Biochemist: A lone tryptophan sits in a loop of the mostly helical site on our target, a bacterial muconolactone isomerase domain-containing protein. The target reads: MKILALEVENPACAQTVNPELLREEALAVKQLMQAGWIREIYFHAEAHTAVIVMEAQDRSEAEAFLFGLPLVRSGAIRFDIIPLEPYDGFNRLL

The starting antibody Fv reads: VH: QITLKESGPTLVKPTQTLTLTCTVSGFSLTEYIMHWIRQPPGKALEWLGVILPSDSELYNAAFMSRLTITKDNSKNQVVLTMNNMDPVDTATYYCARTEQTVQSFDYWGQGTLVTVSS VL: DIQMTQSPSSLSASVGDRVTITCKASQGILDNLAWYQQKPGKAPKLLIYDATNRATGVPDRFSGSGYGTDFTFTISSLQPEDIATYFCQQHFIMRQTFGQGTKLEIK

Structure prediction before any mutation:
């Protein structure tokens, strides 16, 4: 299923974020994209928080994959995980 | 002192359900990630699944149709339930923990051998 | 899933020898690799985490190196008590995977 994951910053842990941690995060995201678990990644245009489109079996699998990201492991961020269903509104045209 | 101990039946008949309990001490299940791993005699380790501090679960795809992992934080217990046991499931079953920041298995239970036979 | 390929599957060496075991990941895992020792009838014991860090109480003769996909575990001077099977494990993603193991014997 498609999963939408929205970054939520933890202000109490903002000082744990440094350039090396951000580089490790980018490398981790790159590896997850190459493996096909992360399909698309963006920043929110105003908040500059990550928006991730994933393919996973369920919410728990998506949470577990994101739990391994350096920024999540450090406590600096978490993700709001939104499982998606296929759009079925076209069935109204049948 | 950090300890993990697996308990449950050592002999199970084919088609029966296996239930194993991992009892922990010296740390909180609200802070650590708990895994089940098995090892068939003379073979490599097989990761079975994990339960997060949030109670979210992830399973090995080969076993996910017949595995359930639950926990009771107040009883310091993590429970593995595996349905429809087969002789190929004969193995030593371990519980193990990881930290959130480093996800290597720093503590293991002693393991329990489960034999599946008529 | 991330496959871990370990080499060699077995090896025999003399006391005092330098022993090297390799592990290759099917994709980049940064430094998220651990090495374990398992003696017959016992649970695995963590030796190395994050590719290079020795766990508490692990002798200096055990070391690890690597980053990305190619990792090496070394015993600088083999001791009689080092007879065991050694496993690598990726901890980059939560769905853990292990190498098939290397059985180490003394000549």
């Amino acid at each position: 299923m498609k999963i939408l994951a929205l970054e939520v910053e933890n202000p109490a842990c903002a000082q744990t974020v440094n350039p090396e941690l951000l580089r490790e995060e980018a490398l981790a995201v790159k590896q997850l994209m190459q493996a096909g678990w992360i399909r698309e990644i963006y920043f929110h245009a105003e908040a500059h928080t990550a928006v991730i489109v994933m393919e996973a079996q369920d919410r728990s699998e998506a949470e577990a994959f994101l739990f391994g990201l350096p920024l999540v492991r450090s406590g600096a961020i978490r993700f709001d995980i939104i499982p998606l269903e296929p759009y079925d509104g076209f069935n109204r045209l049948l | 002192q950090i300890t993990l101990k697996e308990s449950g039946p050592t002999l199970v008949k084919p088609t029966q359900t296996l239930t194993l309990t991992c009892t922990v001490s010296g740390f909180s299940l609200t802070e650590y990630i708990m895994h089940w791993i098995r090892q068939p005699p003379g073979k490599a380790l097989e990761w079975l699944g994990v339960i997060l501090p949030s109670d979210s679960e992830l399973y090995n795809a080969a076993f996910m149709s017949r595995l359930t992992i639950t926990k009771d934080n107040s009883k310091n217990q993590v429970v593995l339930t595996m349905n429809n046991m087969d002789p190929v499931d004969t193995a030593t079953y371990y519980c193990a923990r990881t930290e959130q920041t480093v996800q290597s298995f720093d503590y293991w239970g002693q393991g329990t051998l489960v034999t599946v036979s008529s | 899933d991330i496959q871990m390929t370990q080499s060699p599957s077995s090896l025999s060496a003399s006391v005092g020898d330098r022993v090297t075991i390799t592990c290759k990941a099917s994709q980049g895992i940064l430094d998220n690799l651990a090495w374990y020792q398992q003696k017959p009838g016992k649970a695995p014991k963590l030796l190395i985490y994050d590719a290079t860090n020795r766990a508490t109480g692990v002798p200096d003769r055990f070391s690890g190196s690597g980053y990305g996909t190619d990792f090496t575990f070394t015993i600088s001077s083999l001791q009689p008590e080092d007879i065991a099977t050694y496993f690598c494990q990726q901890h980059f993603i939560m769905r853990q995977t292990f190498g098939q193991g290397t059985k180490l014997e003394i000549k």

Structural biologist: The structures, and each verdict on whether binding improves, worsens or holds, are computed rather than measured. Numbering is sequential along each chain. Antibody residues are marked heavy or light; the rest are the target's.

Biochemist: Heavy Leu52 touches Glu63, light Met94 meets Ala64 and Phe67, and light Arg95 pairs with Glu61. What if we change heavy leucine 52 to isoleucine, light methionine 94 to aspartate and light arginine 95 to lysine?

Structural biologist: Predicted affinity falls sharply. No reliable pose emerges, though aspartate plausibly suits that nonpolar patch poorly.

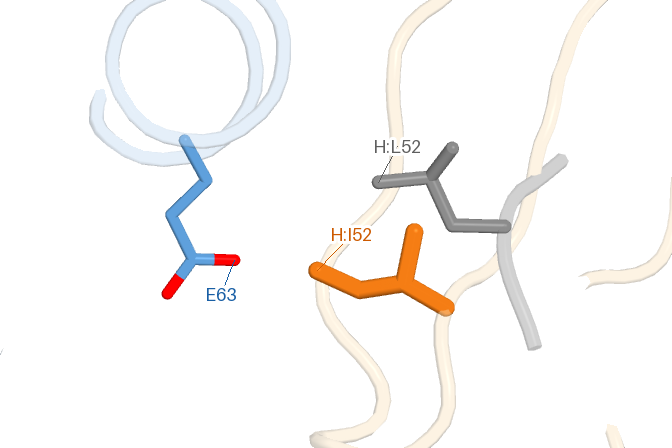
Heavy leucine 52 to isoleucine beside Glu63, with the old side chain gray, the new orange and the target blue. The close-ups each come from a single predicted structure, whose polar contacts are dashed; the discussion ignores those that don't recur across predictions.

Biochemist: And heavy serine 56 to arginine with heavy glutamine 100 to threonine? The originals hydrogen-bond to Glu63 and the Val72 backbone, respectively.

Structural biologist: That mutant is predicted to bind far more weakly. Its placement is uncertain; arginine may crowd the serine's space.

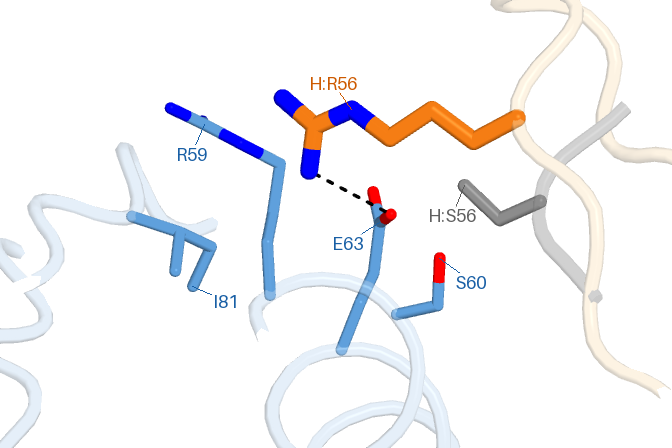
Heavy serine 56 to arginine near Arg59, Ser60 and Glu63.

Biochemist: Take heavy isoleucine 33 to phenylalanine, heavy serine 54 to histidine and light glycine 28 to tyrosine, at contacts with Phe67, Glu63 and Gln31.

Structural biologist: They are expected to reduce affinity greatly. All add bulk, but without a dependable pose I cannot single one out.

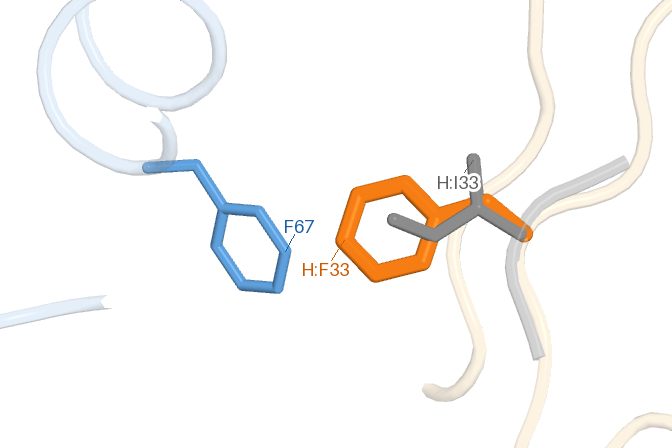
Heavy isoleucine 33 to phenylalanine by Phe67, overlaid on the earlier pose.

Biochemist: What about heavy serine 54 to threonine, heavy leucine 58 to lysine and light phenylalanine 92 to arginine? The serine bonds to Glu63, the leucine touches Glu61 and Ala64, and the phenylalanine covers Ala28 and Gln31.

Structural biologist: Predicted affinity is much lower, and no convincing complex forms. Charges probably make poor partners for those alanines.

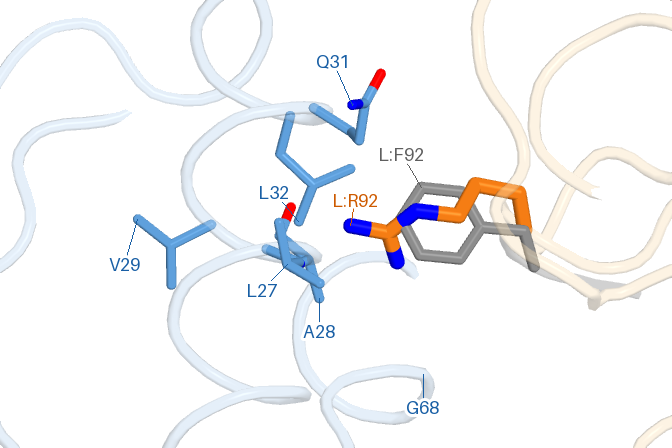
Light phenylalanine 92 to arginine near Ala28 and Gln31, overlaid on the earlier pose.

Biochemist: Light Asn32 hydrogen-bonds to Arg73. What does light asparagine 32 to tyrosine do?

Structural biologist: Predicted affinity rises sharply, making this the incumbent, our best design so far. The ring lies against Arg73, which gains hydrogen bonds with light His91 and, through its backbone, heavy Thr101. An aromatic face may steady the arginine's flat, charged tip for its other partners.

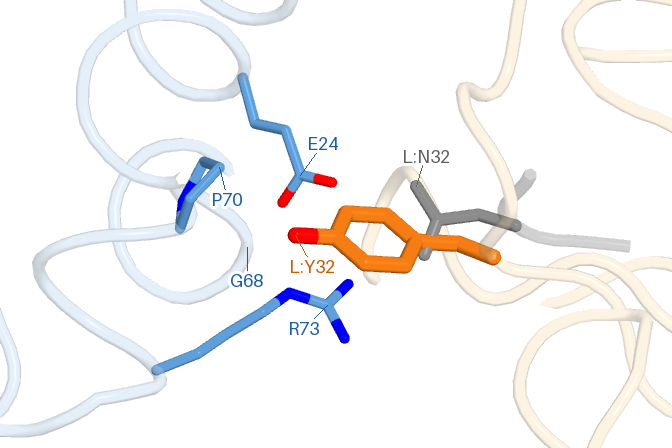
Light asparagine 32 to tyrosine beside Pro70 and Arg73.

Biochemist: And heavy glutamine 103 to tyrosine? In the incumbent, this glutamine bonds to the Phe67 backbone and rests against Arg73.

Structural biologist: It is predicted to be severely damaging. The tyrosine only grazes Ala64, Phe67 and Gly68, and other heavy-chain contacts with Phe67 and Glu63 disappear, suggesting that the binder shifts.

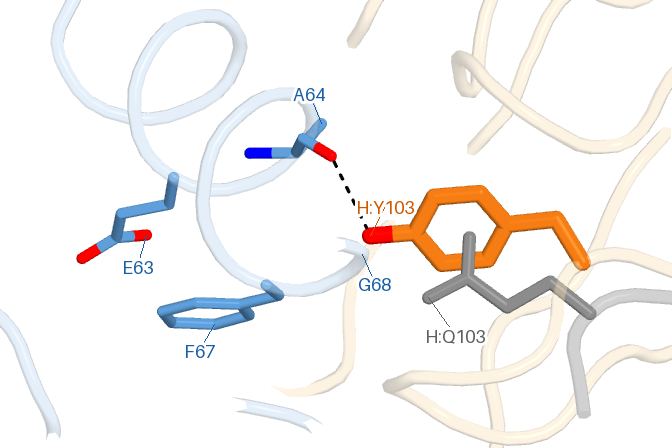
Heavy glutamine 103 to tyrosine near Phe67 and Gly68, with the old binder overlaid on the new pose.

Biochemist: Heavy Glu57 just brushes Ser60. How does heavy glutamate 57 to lysine fare?

Structural biologist: It is predicted to be tolerated, and the incumbent stays. Lysine merely skims Ser60, Glu61 and Ala64, probably too loosely for its charge to matter.

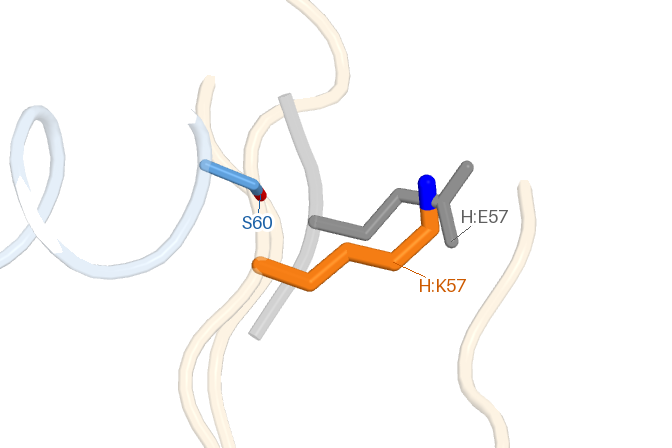
Heavy glutamate 57 to lysine beside Ser60.

Biochemist: And light glycine 28 to proline, where the glycine now hardly reaches Gln31?

Structural biologist: Predicted affinity is about the same, so glycine stays. Proline makes equally slight contact, apparently adding little.

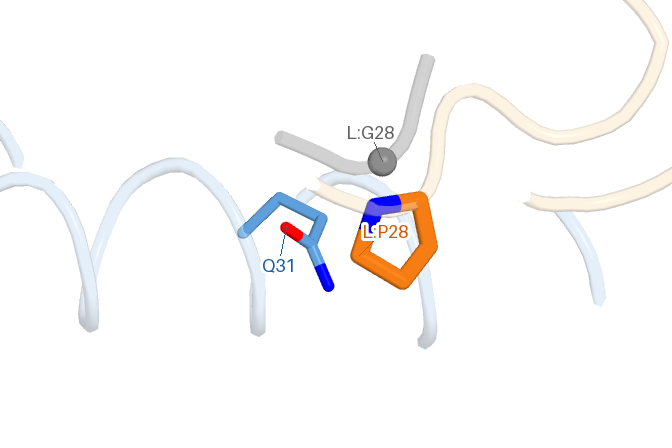
Light glycine 28 to proline beside Gln31.

Biochemist: Consider heavy leucine 52 to isoleucine, heavy glutamate 57 to isoleucine and light tyrosine 32 to leucine. The originals lie against Glu63 and Phe67, near Ser60, and on Arg73.

Structural biologist: Predicted affinity falls. Heavy Ile52 keeps its contacts and heavy Ile57 makes a backbone bond to Ser60, but light Leu32 scarcely reaches Arg73, which loses a bond with light His91. The missing ring is a likely cause.

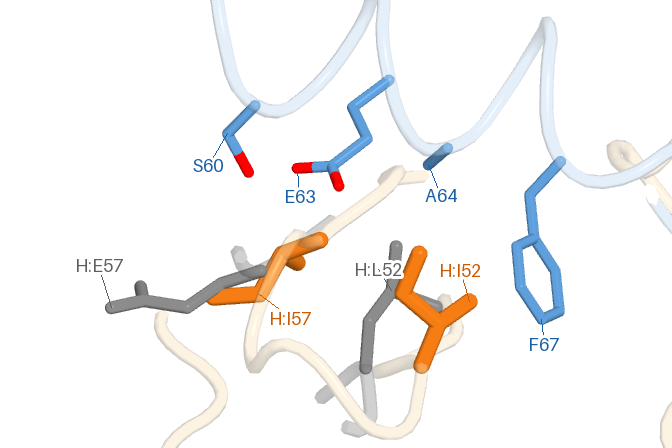
Heavy leucine 52 and glutamate 57, each to isoleucine, near Ser60, Glu63 and Phe67.

Biochemist: What of heavy glutamine 103 to phenylalanine, light glycine 28 to aspartate and light isoleucine 93 to leucine? The glutamine holds Phe67 and Arg73, the glycine brushes Gln31, and the isoleucine meets Phe65.

Structural biologist: Predicted affinity holds roughly steady, and the incumbent remains. Heavy Phe103 contacts Gly68 and Arg73, light Asp28 meets Leu27 and Gln31, and light Leu93 touches Ala28. So a ring can fit at heavy 103, at least in this company.

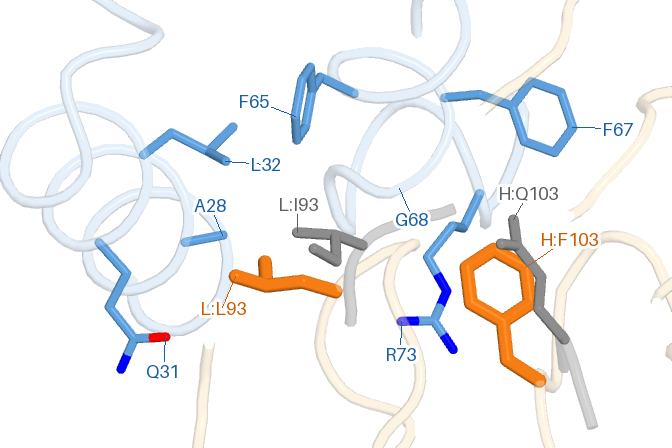
Heavy glutamine 103 to phenylalanine and light isoleucine 93 to leucine, with Ala28, Phe65 and Arg73.

Biochemist: Suppose we combine heavy glutamate 57 to lysine, near Ser60, with light glutamine 27 to tyrosine and light aspartate 31 to lysine. The glutamine grazes Gln31 and Ala35; the aspartate sits near Glu24.

Structural biologist: This mutant is predicted to bind more tightly and becomes the incumbent. Light Tyr27 lies against Gln31 and Ala35 and bonds to both backbones, while light Lys31 replaces a like-charge encounter with a salt bridge to Glu24. The light-chain pair probably accounts for the gain, since heavy Lys57 was neutral alone.

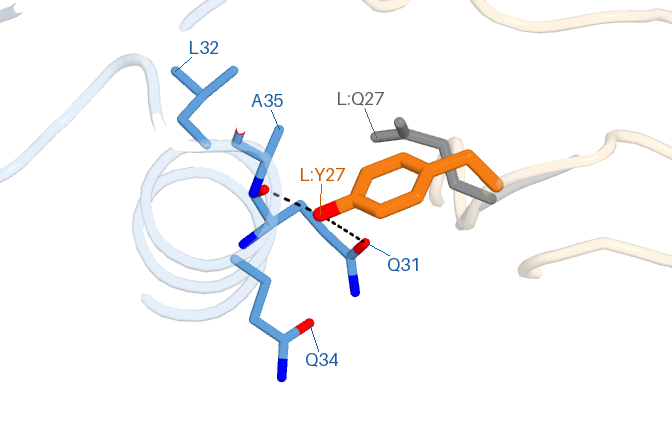
Light glutamine 27 to tyrosine beside Gln31 and Ala35.

Biochemist: And heavy threonine 101 to arginine with light methionine 94 to proline? The threonine bonds to the Arg73 backbone; the methionine covers Ala64 and Phe67.

Structural biologist: Together they are expected to enhance affinity, and both carry forward. Heavy Arg101 only brushes Arg73, while light Pro94 settles against Ala64 and Phe65. Proline may usefully stiffen its loop, though neither change is isolated.

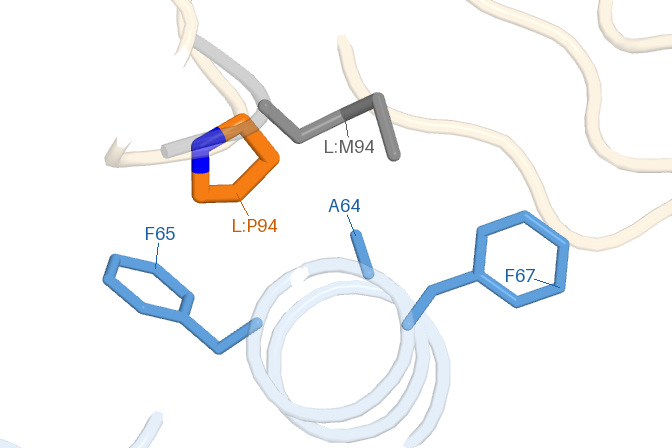
Light methionine 94 to proline among Ala64, Phe65 and Phe67.

Biochemist: In the light chain, what about glycine 28 to serine, leucine 30 to aspartate and tyrosine 32 to aspartate? The glycine bonds to Gln31, the leucine spans Leu27, Ala28 and Gln31, and the tyrosine covers Arg73.

Structural biologist: Predicted affinity falls steeply. Light Ser28 keeps the backbone bond and light Asp32 forms a salt bridge with Arg73, but light Asp30 approaches the similarly charged Glu24. Repulsion and lost packing seem to outweigh the bridge.

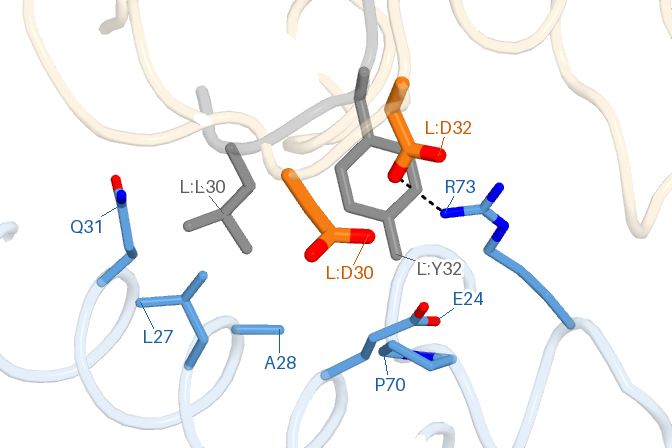
Light leucine 30 and tyrosine 32, each to aspartate, near Glu24, Leu27 and Arg73.

Biochemist: And heavy leucine 58 to arginine with heavy glutamine 103 to serine? The leucine touches Glu61, the glutamine Phe67 and Arg73.

Structural biologist: The pair is predicted to be very damaging. There is no trustworthy pose to explain why, though serine may be too short to replace glutamine.

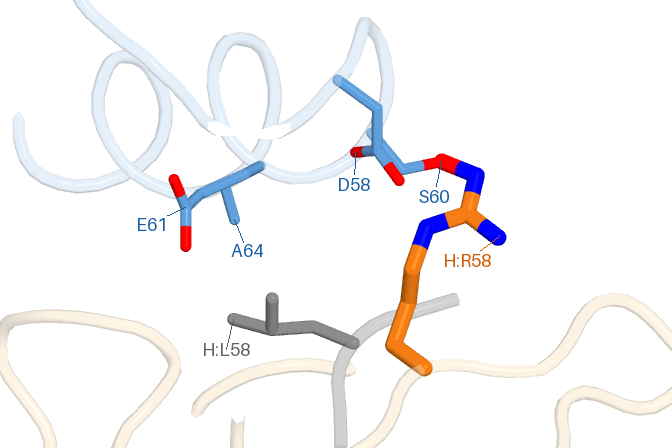
Heavy leucine 58 to arginine near Glu61 and Ala64.

Biochemist: Take heavy proline 53 to tryptophan, heavy serine 56 to lysine and light histidine 91 to glutamate. The proline grazes Phe67, the serine bonds to Glu63, and the histidine to Arg73.

Structural biologist: Predicted affinity is far lower. Heavy Trp53 reaches Phe67, but heavy Lys56 loses the Glu63 bond and nears the positive Arg59, while light Glu91 keeps only its backbone bond to Arg73. Either loss could contribute.

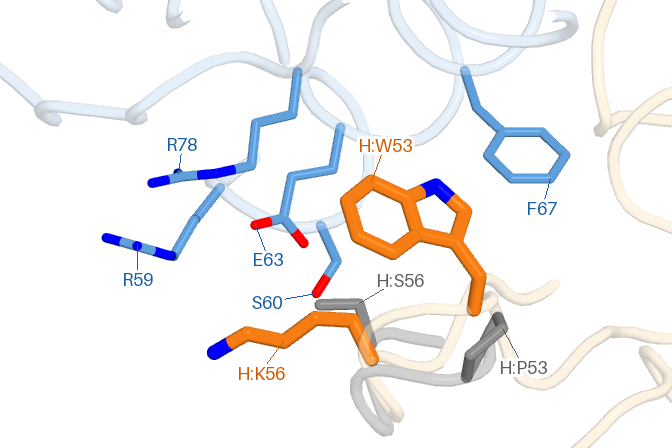
Heavy serine 56 to lysine and heavy proline 53 to tryptophan, near Arg59, Glu63 and Phe67.

Biochemist: What about heavy isoleucine 33 to tryptophan, at Phe67, with light leucine 30 to histidine, at Leu27, Ala28 and Gln31?

Structural biologist: That mutant is predicted to bind much more weakly. Light His30 bonds to Gln31 but leaves Ala28. Heavy Trp33 still meets Phe67, yet heavy Gln100 and heavy Gln103 lose contacts there, perhaps through crowding.

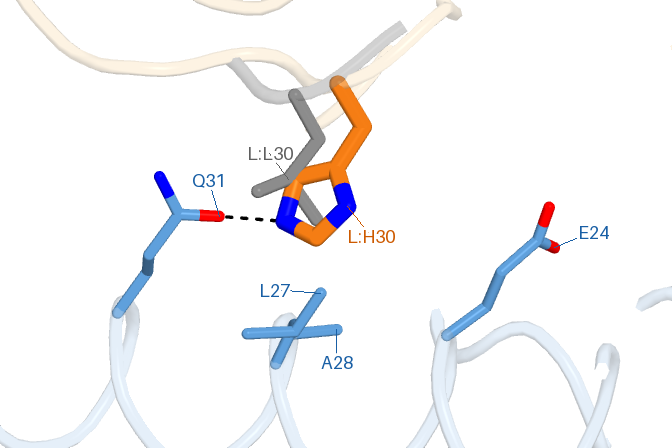
Light leucine 30 to histidine beside Leu27, Ala28 and Gln31.

Biochemist: And light phenylalanine 92 to isoleucine with light isoleucine 93 to phenylalanine? The first covers Ala28, Gln31 and Leu32, the second Trp37 and Phe65.

Structural biologist: The swap is expected to reduce affinity. Light Ile92 only skims Gly68 and Arg73, and light Phe93 meets Leu32 and Phe65 but misses Trp37. Shape seems to matter beyond hydrophobicity.

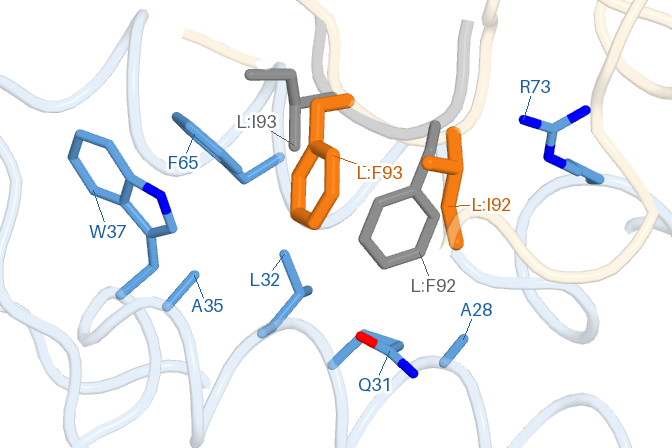
Light phenylalanine 92 to isoleucine and light isoleucine 93 to phenylalanine, near Leu32, Trp37 and Phe65.

Biochemist: How about heavy glutamine 100 to threonine with light proline 94 to methionine? The glutamine contacts Phe67, Val72 and Arg73, the proline Ala64 and Phe65.

Structural biologist: Predicted affinity is lower. Light Met94 returns to Ala64 and Phe67, and heavy Thr100 keeps only Phe67, presumably lacking the reach for the Val72 backbone. Their effects cannot be separated.

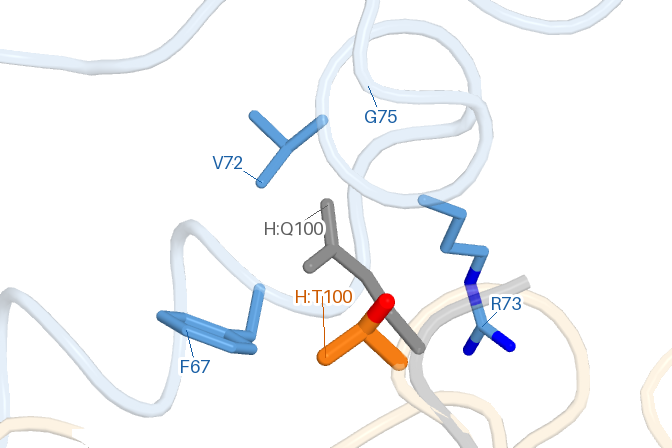
Heavy glutamine 100 to threonine near Phe67, Val72 and Arg73.

Biochemist: Which design leads overall?

Structural biologist: The incumbent carrying heavy Lys57 and Arg101 with light Tyr27, Lys31, Tyr32 and Pro94, predicted to bind far more tightly than the start: VH: QITLKESGPTLVKPTQTLTLTCTVSGFSLTEYIMHWIRQPPGKALEWLGVILPSDSKLYNAAFMSRLTITKDNSKNQVVLTMNNMDPVDTATYYCARTEQRVQSFDYWGQGTLVTVSS VL: DIQMTQSPSSLSASVGDRVTITCKASYGILKYLAWYQQKPGKAPKLLIYDATNRATGVPDRFSGSGYGTDFTFTISSLQPEDIATYFCQQHFIPRQTFGQGTKLEIK

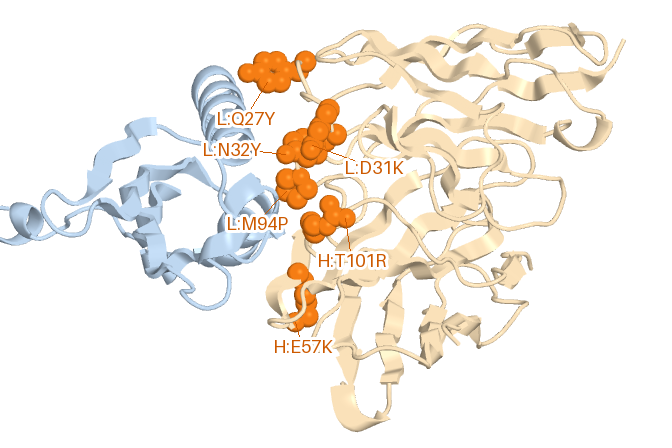
The final complex, target pale blue and binder pale orange, with side chains that differ from the start as orange spheres.

Biochemist: So what does this target want?

Structural biologist: The predictions favor surrounding Arg73 with an aromatic ring at light 32 and a hydrogen-bonding histidine at light 91, while glutamines at heavy 100 and 103 reach the nearby target backbone. They favor fitted nonpolar side chains at heavy 33 and light 30, 92, 93 and 94, covering Leu27, Ala28, Trp37, Phe65 and Phe67. Small hydroxyls at heavy 54 and 56 suit Glu63, tyrosine at light 27 suits Gln31 and Ala35, and positive charges at light 31 and 95 complement Glu24 and Glu61.

Mostly on the evidence of combined changes, they disfavor charges on nonpolar patches, like charges near Glu24 or Arg59, and extra bulk at heavy 33 or 56. Tyrosine at heavy 103 is disfavored even alone.